# An antibody Fv against transcription factor E

The Fv covers a loop, with the helices and strands around it, on the HTH TFE/IIEalpha-type domain of transcription factor E from Ignicoccus hospitalis. Structures and binding changes alike are computational predictions, not measurements.

Target: PLEELLEFVRSVAGEDGVRVFKELMRYEDISEEQLTETLGMKPNDVRRALYKLERYGLVRNYKIRNENDGTYIYYWYVDRETLN

Starting Fv: VH: QVQLVESGGGVVRPGRSLRLSCAASGFTPRPSRLNWVRQAPGKGLEWVAYINTITGSIYYRDSVKGRFTISRDDSKNTLYLQMNSLRTEDTAVYYCARFLLLPNPSTKGPVKEAVWGLGTTVTVSS VL: DIVMTQSPLSLSVTPGEPASISCRSSQSAESLFGESYLDWYLQKPGHSPQLLIYLASNRASGVPDRFSGSGSGTEYTLKISRVEAEDVGVYYCMQTVRTPYTFGQGTKLEIK

Backbone model:
Amino acid sequence: PLEELLEFVRSVAGEDGVRVFKELMRYEDISEEQLTETLGMKPNDVRRALYKLERYGLVRNYKIRNENDGTYIYYWYVDRETLN
Amino acid sequence: QVQLVESGGGVVRPGRSLRLSCAASGFTPRPSRLNWVRQAPGKGLEWVAYINTITGSIYYRDSVKGRFTISRDDSKNTLYLQMNSLRTEDTAVYYCARFLLLPNPSTKGPVKEAVWGLGTTVTVSS
Amino acid sequence: DIVMTQSPLSLSVTPGEPASISCRSSQSAESLFGESYLDWYLQKPGHSPQLLIYLASNRASGVPDRFSGSGSGTEYTLKISRVEAEDVGVYYCMQTVRTPYTFGQGTKLEIK
């Protein structure tokens, strides 16, 4: 099951997708910035992978507004219900 | 510092209701993934319910489904547990708790945050 | 539901001696990726539980290195290399791989 899941992840989001997906599974809440930091990947590569994974329902996000400057922080998580 | 404080416990007869509160402070952003855990006198720990306050997902143990309801007031950073149709076996100290795997900036791996309140006592007796 | 079974349920230990507590789960406590979502807590008399070990083998912040955890699948062990008086209390394992989250029955540790 794990190997089959990762092959599907690779087919839809490449090796970057596999790296991102595996790292997301280690945490229950993680921001896009924290995820980029832990992976040591370029931010655009992480974002691209995340949105490919989201397209297939493998991950989801939510955002929280920073009241001080009005910017948003995106948090990502694995949608465990969709995985089976 | 982060803190969870429970209140609302008391002594009631079977069939009655109580509402417990869990006030959260020191969390940035506001706390997600909160649990109610109970402990009957002289007994072990028993998980009761869980809410992810961001996604809205709520889970209950079978023995309380339909009787207990989680709700919240985000303006007060407070979680509620409405306990209806109380039974003697619901007698316990009720804890509000948060268990969460977070990134550790130093090691770049997970670290577990576990925060517990001091508990509030519910006694259901005739 | 995943049933967590601890053994022994009670321990009486001479200070300075080792202690070992086992926890068996009725189903694997491992996630899809092989991480064991198995935590150990200590509840000292009159206190709320405190986290000792998470993900089977990682010590929580501030926990002395005489505490160690190991195991995988359905079998997990907490070891204390040299028991001290402050270690008195009830130890619980807890799985968080699947709701309803469940605890073991608890193991009461006392000093001889």

Numbering is sequential along each chain. Binder residues are marked VH or VL, and unmarked ones are the target's.

VH initially surrounds the loop from Tyr27 to Ile30, including the acidic Glu28 and Asp29, and reaches strand residues Tyr62, Ile64 and Tyr77. VL Phe33 rests on a hydrophobic patch between helices.

## The acidic loop and its flanks

Round 1 changes VH Pro31 to Asn, VH Asn52 to Arg, VH Ile54 to Val and VH Pro103 to Arg. The first two have no steady partners, the isoleucine touches Tyr62, and VH Pro103 lies against Tyr27, Ile30 and Gln34. Under these substitutions, predicted affinity rises sharply, and this becomes the baseline.

VH Asn31 hydrogen-bonds through its backbone to Asp29 and Tyr62, VH Arg52 pairs with Glu28, and VH Val54 stays on Tyr62. VH Arg103 keeps the proline's packing while adding a salt bridge to Glu37 and a hydrogen bond to Thr38. Positive charge probably suits this acidic surface, though no single substitution can take the credit.

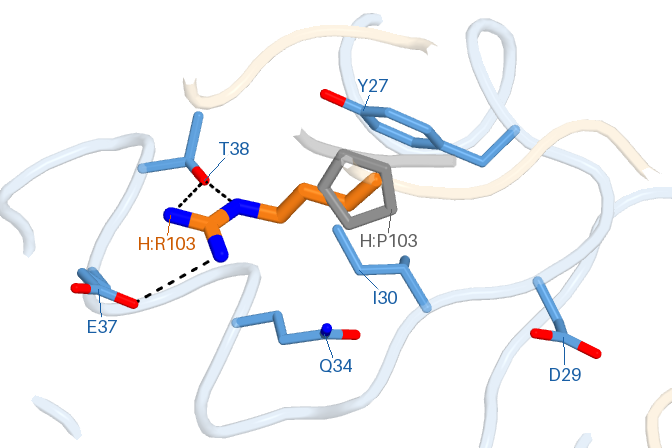
VH Pro103 (gray) to Arg (orange), with target residues including Tyr27, Glu37 and Thr38 in blue. Only one of the repeated predictions is pictured each time, with dashes for its possible hydrogen bonds; the text counts only contacts that most of the models share.

Round 2 changes VH Leu102 to Ser, VH Gly109 to Thr and VL Glu35 to Met. The VH pair only graze the target, while the glutamate pairs with Arg26. With these introduced, the predicted verdict is impairment. The methionine packs against Arg26 but cannot replace the salt bridge, a possible cost in this setting.

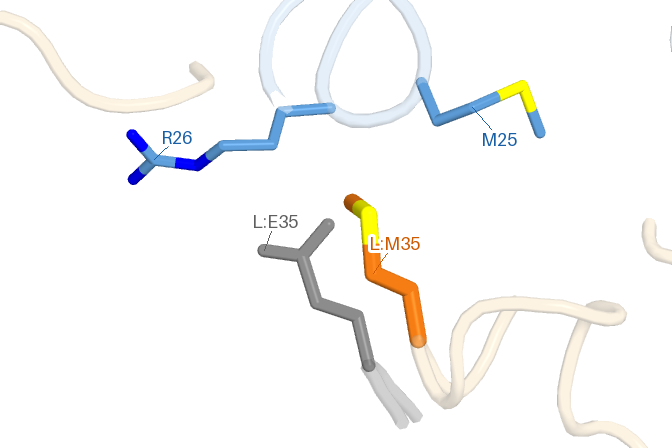
VL Glu35 to Met, beside Met25 and Arg26.

Round 3 changes VH Asn31, bonded to Asp29 and Tyr62, to Arg, and VH Gly109, skimming Arg26 and Tyr27, to Gln. Against the baseline, modelled binding is judged far worse. The arginine reaches Tyr77, but the Fv shifts and VH Leu101 loses its hydrogen bonds to Glu28. Added bulk at either site may unseat it.

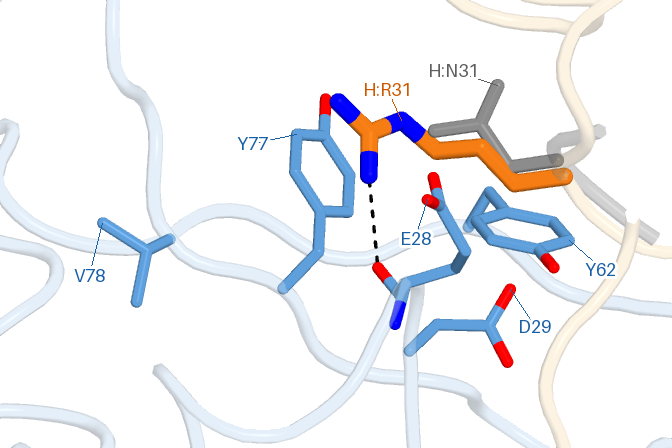
VH Asn31 to Arg, with Glu28, Asp29, Tyr62 and Tyr77.

Round 4 combines VH Leu100 to Arg, at a position touching Glu28, with VH Leu102 to Ser, VH Gly109 to Thr and VL Glu35 to Met. The computed effect is unfavorable. VH Arg100 pairs with Asp29, apparently too little to offset losing the Arg26 salt bridge and a bond from VH Leu101 to Glu28.

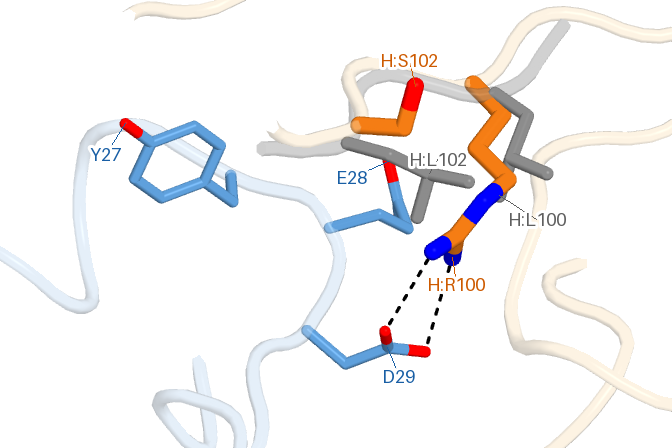
VH Leu100 to Arg and VH Leu102 to Ser, with Tyr27, Glu28 and Asp29.

Round 5 takes just VH Leu100 to Arg and VH Gly109 to Thr, beside Glu28 and Tyr27 respectively. Afterward, the Fv shows a large predicted loss in affinity. It shifts, neither new residue finds a steady partner, and the VH Leu101 bonds to Glu28 break. The resemblance to round 3 casts suspicion on replacing the glycine.

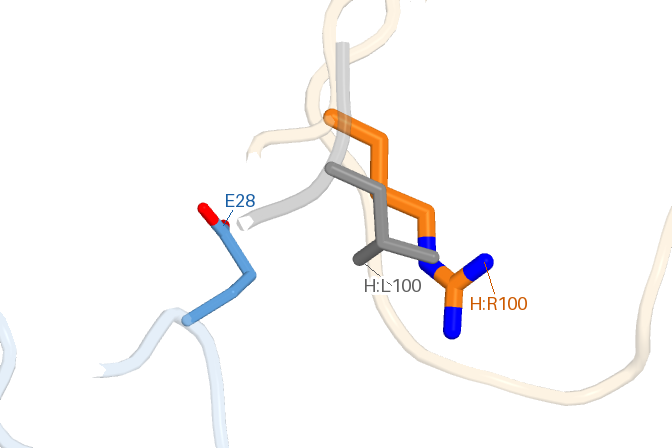
VH Leu100 to Arg, beside Glu28.

Round 6 changes VH Arg33, VH Tyr50 and VH Leu100 each to Asn. The arginine pairs with Glu28, the tyrosine bonds to Glu81, and the leucine leans on Glu28. Predicted affinity goes down. The asparagines at most brush the target, probably being too short.

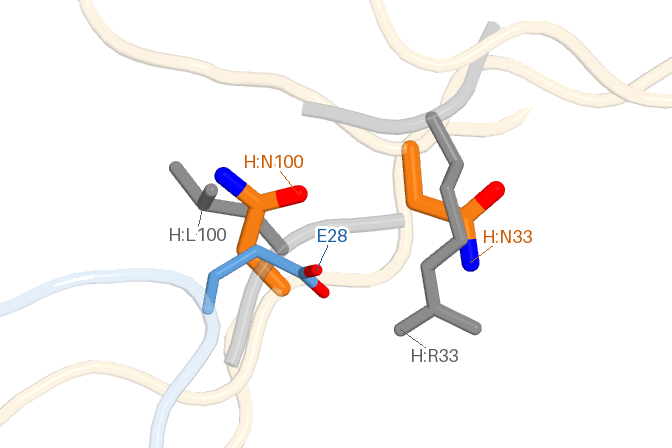
VH Arg33 to Asn and VH Leu100 to Asn, around Glu28.

## The helical patch and the loop's center

Round 7 changes VH Asn31 to Met, VH Phe99 to His, VH Pro110 to Ala and VL Phe33 to Arg. The VH residues respectively bond to Asp29 and Tyr62, graze Glu28, and cover Arg26 and Tyr27. VL Phe33 sits among Leu2, Leu6, Phe21, Lys22 and Met25. The predicted verdict is severe impairment. The Fv cannot be placed reliably, so there are no contacts to interpret, though charge on the hydrophobic patch is a plausible culprit.

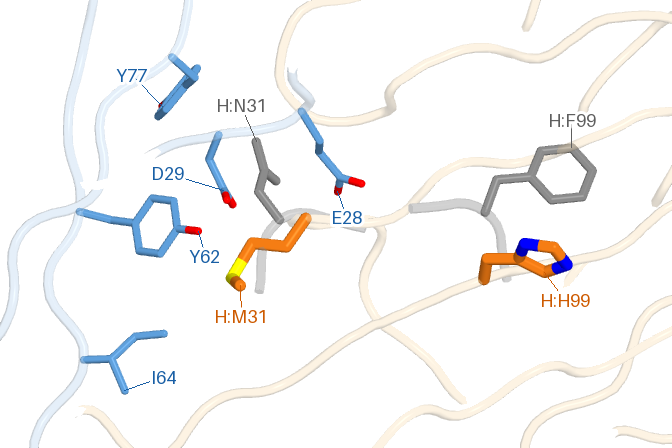
VH Asn31 to Met and VH Phe99 to His, with Glu28, Asp29 and Tyr62.

Round 8 changes VH Ile58, which has no steady contact, to Val, and VH Leu100, on Glu28, to Arg. Modelled binding is judged better, and both enter the baseline. VH Arg100 still lies against Glu28, now joined by VH Asn31, while the valine finds no partner. The contacts explain little of this gain.

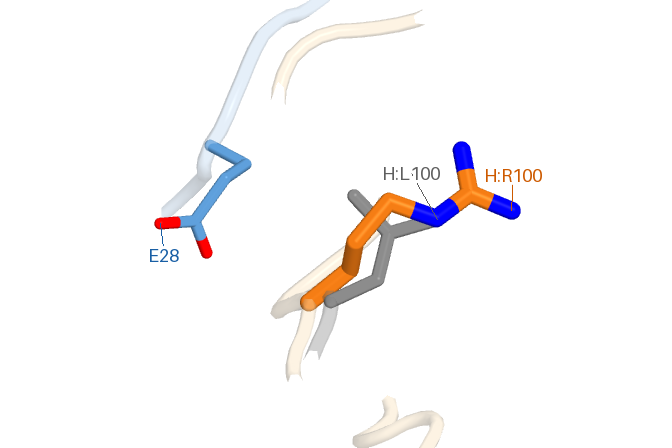
VH Leu100 to Arg, next to Glu28.

## Around Glu28 and Glu37

Round 9 changes VH Arg100 to Leu, VH Arg103 to Ala and VH Lys108 to Asn. The first touches Glu28, the second stretches from Tyr27 to Glu37, and the lysine only skims the surface. The computed effect is unfavorable. The alanine keeps Tyr27 and Ile30 but loses Gln34, Glu37 and Thr38, which likely contributes.

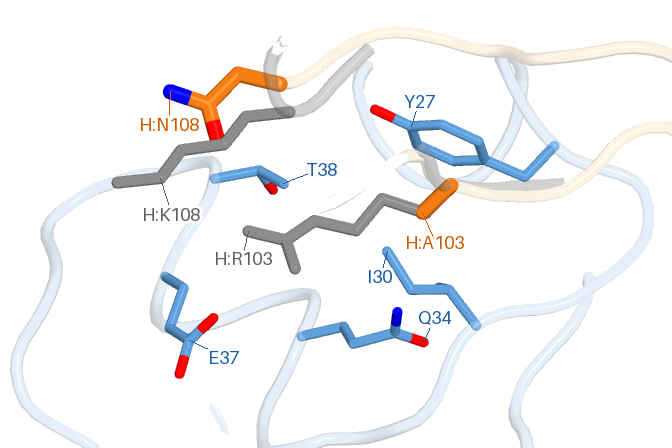
VH Arg103 to Ala and VH Lys108 to Asn, with Tyr27, Glu37 and Thr38.

Round 10 changes VH Arg52, paired with Glu28 but close to Arg80, to Glu, and VH Leu102, grazing Tyr27, to Ser. The Fv is expected to lose affinity. The serine still grazes Tyr27, but VH Glu52 now faces Glu28, so repulsion probably replaces attraction.

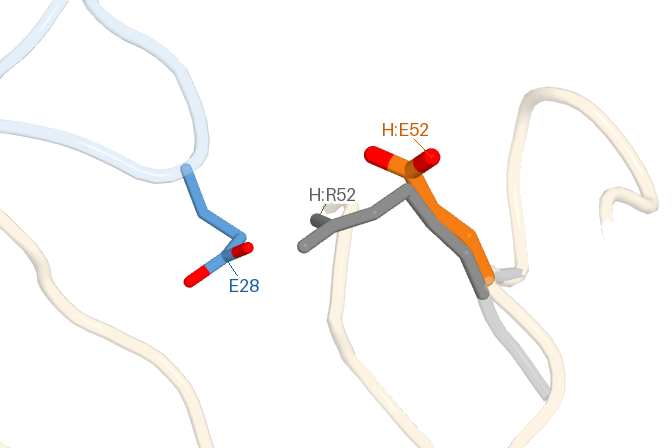
VH Arg52 to Glu, beside Glu28.

Round 11 changes VH Asn31 to Pro, VH Arg52 to Asn, VH Arg100 to Leu and VH Arg103 to Leu. The first three engage Glu28, and the fourth Glu37. Predicted affinity falls steeply. VH Pro31 and VH Asn52 lose hold of the target, and the leucines offer only packing, suggesting that the polar network matters.

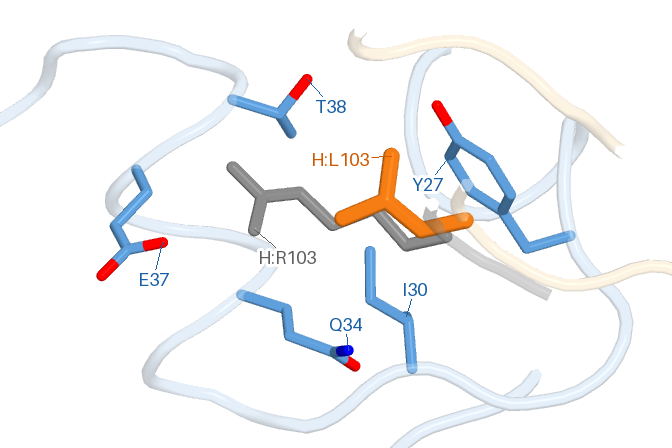
VH Arg103 to Leu, with Tyr27, Gln34 and Glu37.

## From Arg26 to Thr38

Round 12 changes VH Gly109, skimming Arg26 and Tyr27, to Thr, and VL Ala29, without steady contacts, to Val. The verdict is a large predicted impairment. Neither replacement engages the target, the Fv shifts, and VH Asn31 loses bonds to Glu28 and Asp29. An altered CDR-H3 conformation could be responsible.

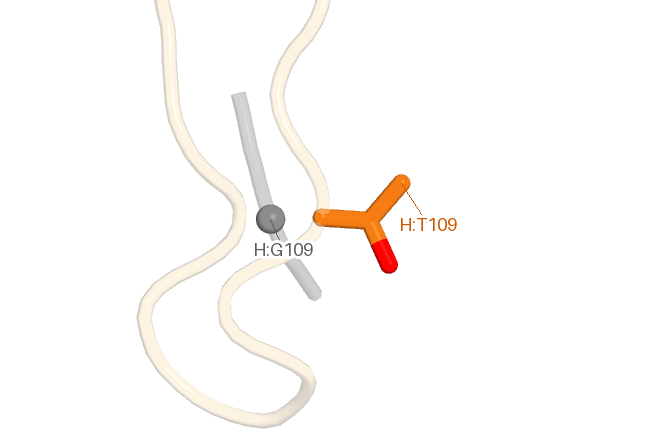
VH Gly109 to Thr, with the old binder overlaid on the new pose and no target residue close enough to draw.

Round 13 changes VH Asn31, nestled against Glu28, Asp29 and Tyr62, to Arg, and VH Arg103, the partner of Glu37, to Leu. Modelled binding is judged far worse. VH Arg31 gains a salt bridge to Glu28 but loses Asp29, and VH Leu103 packs without polar bonds. As in round 3, VH Leu101 loses hydrogen bonding to Glu28, perhaps through crowding.

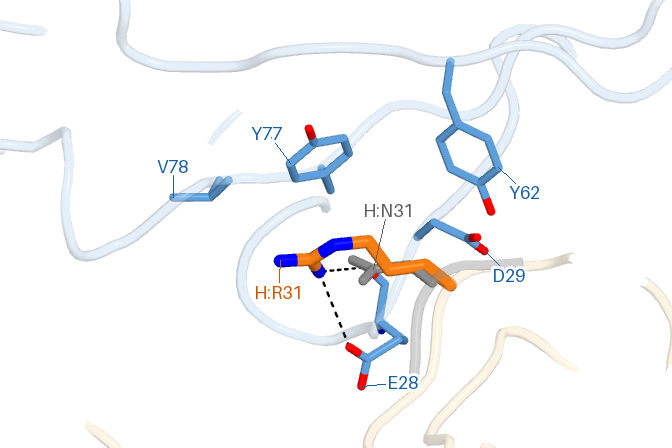
VH Asn31 to Arg, among Glu28, Asp29, Tyr62 and Tyr77.

Round 14 applies VH Leu102 to Ser, VH Gly109 to Thr and VL Glu35 to Met to the current baseline, where the VH pair graze Tyr27 and the glutamate pairs with Arg26. The computed effect is slightly favorable, and all three carry forward. VL Met35 lies against Arg26, VH Arg100 pairs with Asp29, and VH Leu101 adds packing on Tyr27.

This design differs from that of round 4 only by VH Val58. That residue therefore seems to matter indirectly, although its lack of contacts leaves the mechanism open.

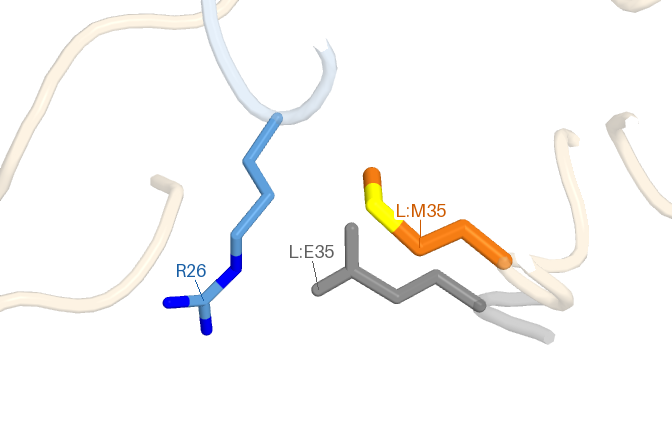
VL Glu35 to Met, beside Arg26.

Round 15 changes VH Phe99 to Trp, VH Arg103 to Phe and VH Lys108 to Asn. These respectively graze Glu28, reach Glu37 and Thr38, and bond through the backbone to Tyr27. Predicted affinity is about level with the baseline, which stays. VH Trp99 has no steady partner, VH Asn108 touches Thr38, and VH Phe103 covers Tyr27, Ile30, Gln34 and Thr38. Aromatic packing may compensate for the missing salt bridge.

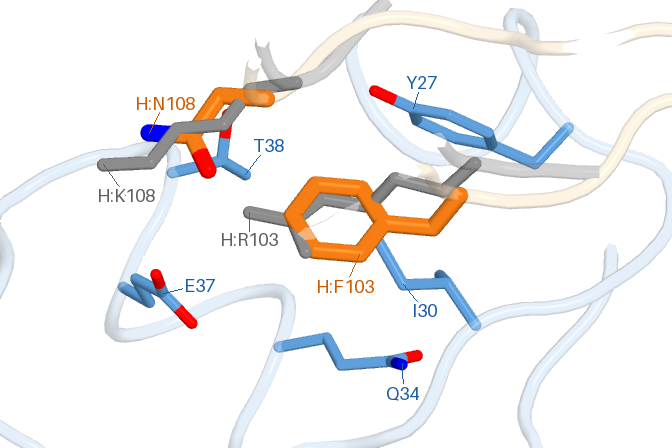
VH Arg103 to Phe and VH Lys108 to Asn, with Tyr27, Ile30, Gln34 and Thr38.

Round 16 changes VH Arg103 to Leu and VH Lys108 to Asn, starting from those same contacts, plus VL Tyr37, brushing Met25 and Arg80, to Arg. Predicted affinity drops sharply. VH Asn108 bonds to Glu37 and VL Arg37 to the Arg26 backbone, but VH Leu103 loses Ile30, Glu37 and Thr38, and VH Leu101 loses a bond to Glu28. The losses presumably dominate.

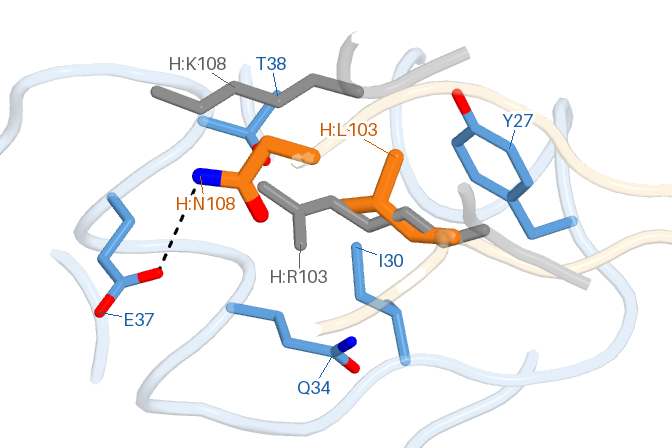
VH Arg103 to Leu and VH Lys108 to Asn, with Tyr27, Gln34 and Glu37.

## The whole interface

The best design is that of round 14, predicted to bind far better than the start, with a confidently modelled interface.

Final Fv: VH: QVQLVESGGGVVRPGRSLRLSCAASGFTPRNSRLNWVRQAPGKGLEWVAYIRTVTGSVYYRDSVKGRFTISRDDSKNTLYLQMNSLRTEDTAVYYCARFRLSRNPSTKTPVKEAVWGLGTTVTVSS VL: DIVMTQSPLSLSVTPGEPASISCRSSQSAESLFGMSYLDWYLQKPGHSPQLLIYLASNRASGVPDRFSGSGSGTEYTLKISRVEAEDVGVYYCMQTVRTPYTFGQGTKLEIK

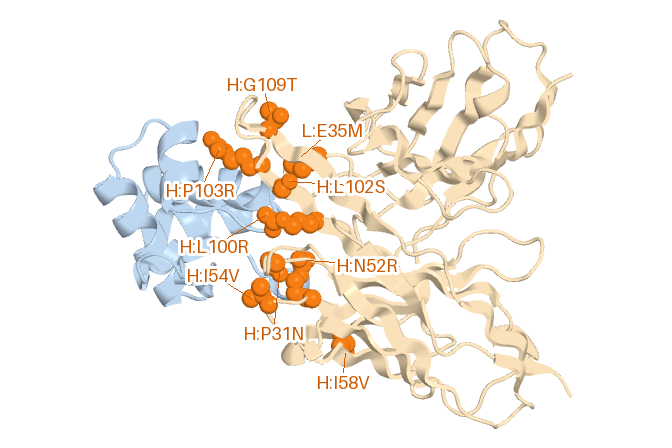
The final complex, with the target pale blue, the binder pale orange and the changed side chains as orange spheres.

The predictions favor arginines at VH 30, 33, 52 and 100 around Glu28 and Asp29, with backbone hydrogen bonds from VH Asn31 and VH Leu101 anchoring that loop. VH 103 does best with arginine, which both packs and reaches Glu37, although phenylalanine keeps pace in one combination. At the edges, the favored design keeps hydrophobic VL Phe33 on the helices and VH Val54 on the strand tyrosines, with valine at VH 58 apparently helping indirectly.

They disfavor an acid at VH 52, shortened side chains around Glu28, bulky replacements at VH 31, alanine or leucine at VH 103, and possibly charge at VL 33, though all were tried only alongside other substitutions. Replacing VH Gly109 is risky: the modelled Fv shifts whenever VH Ser102 and VL Met35 do not accompany the change.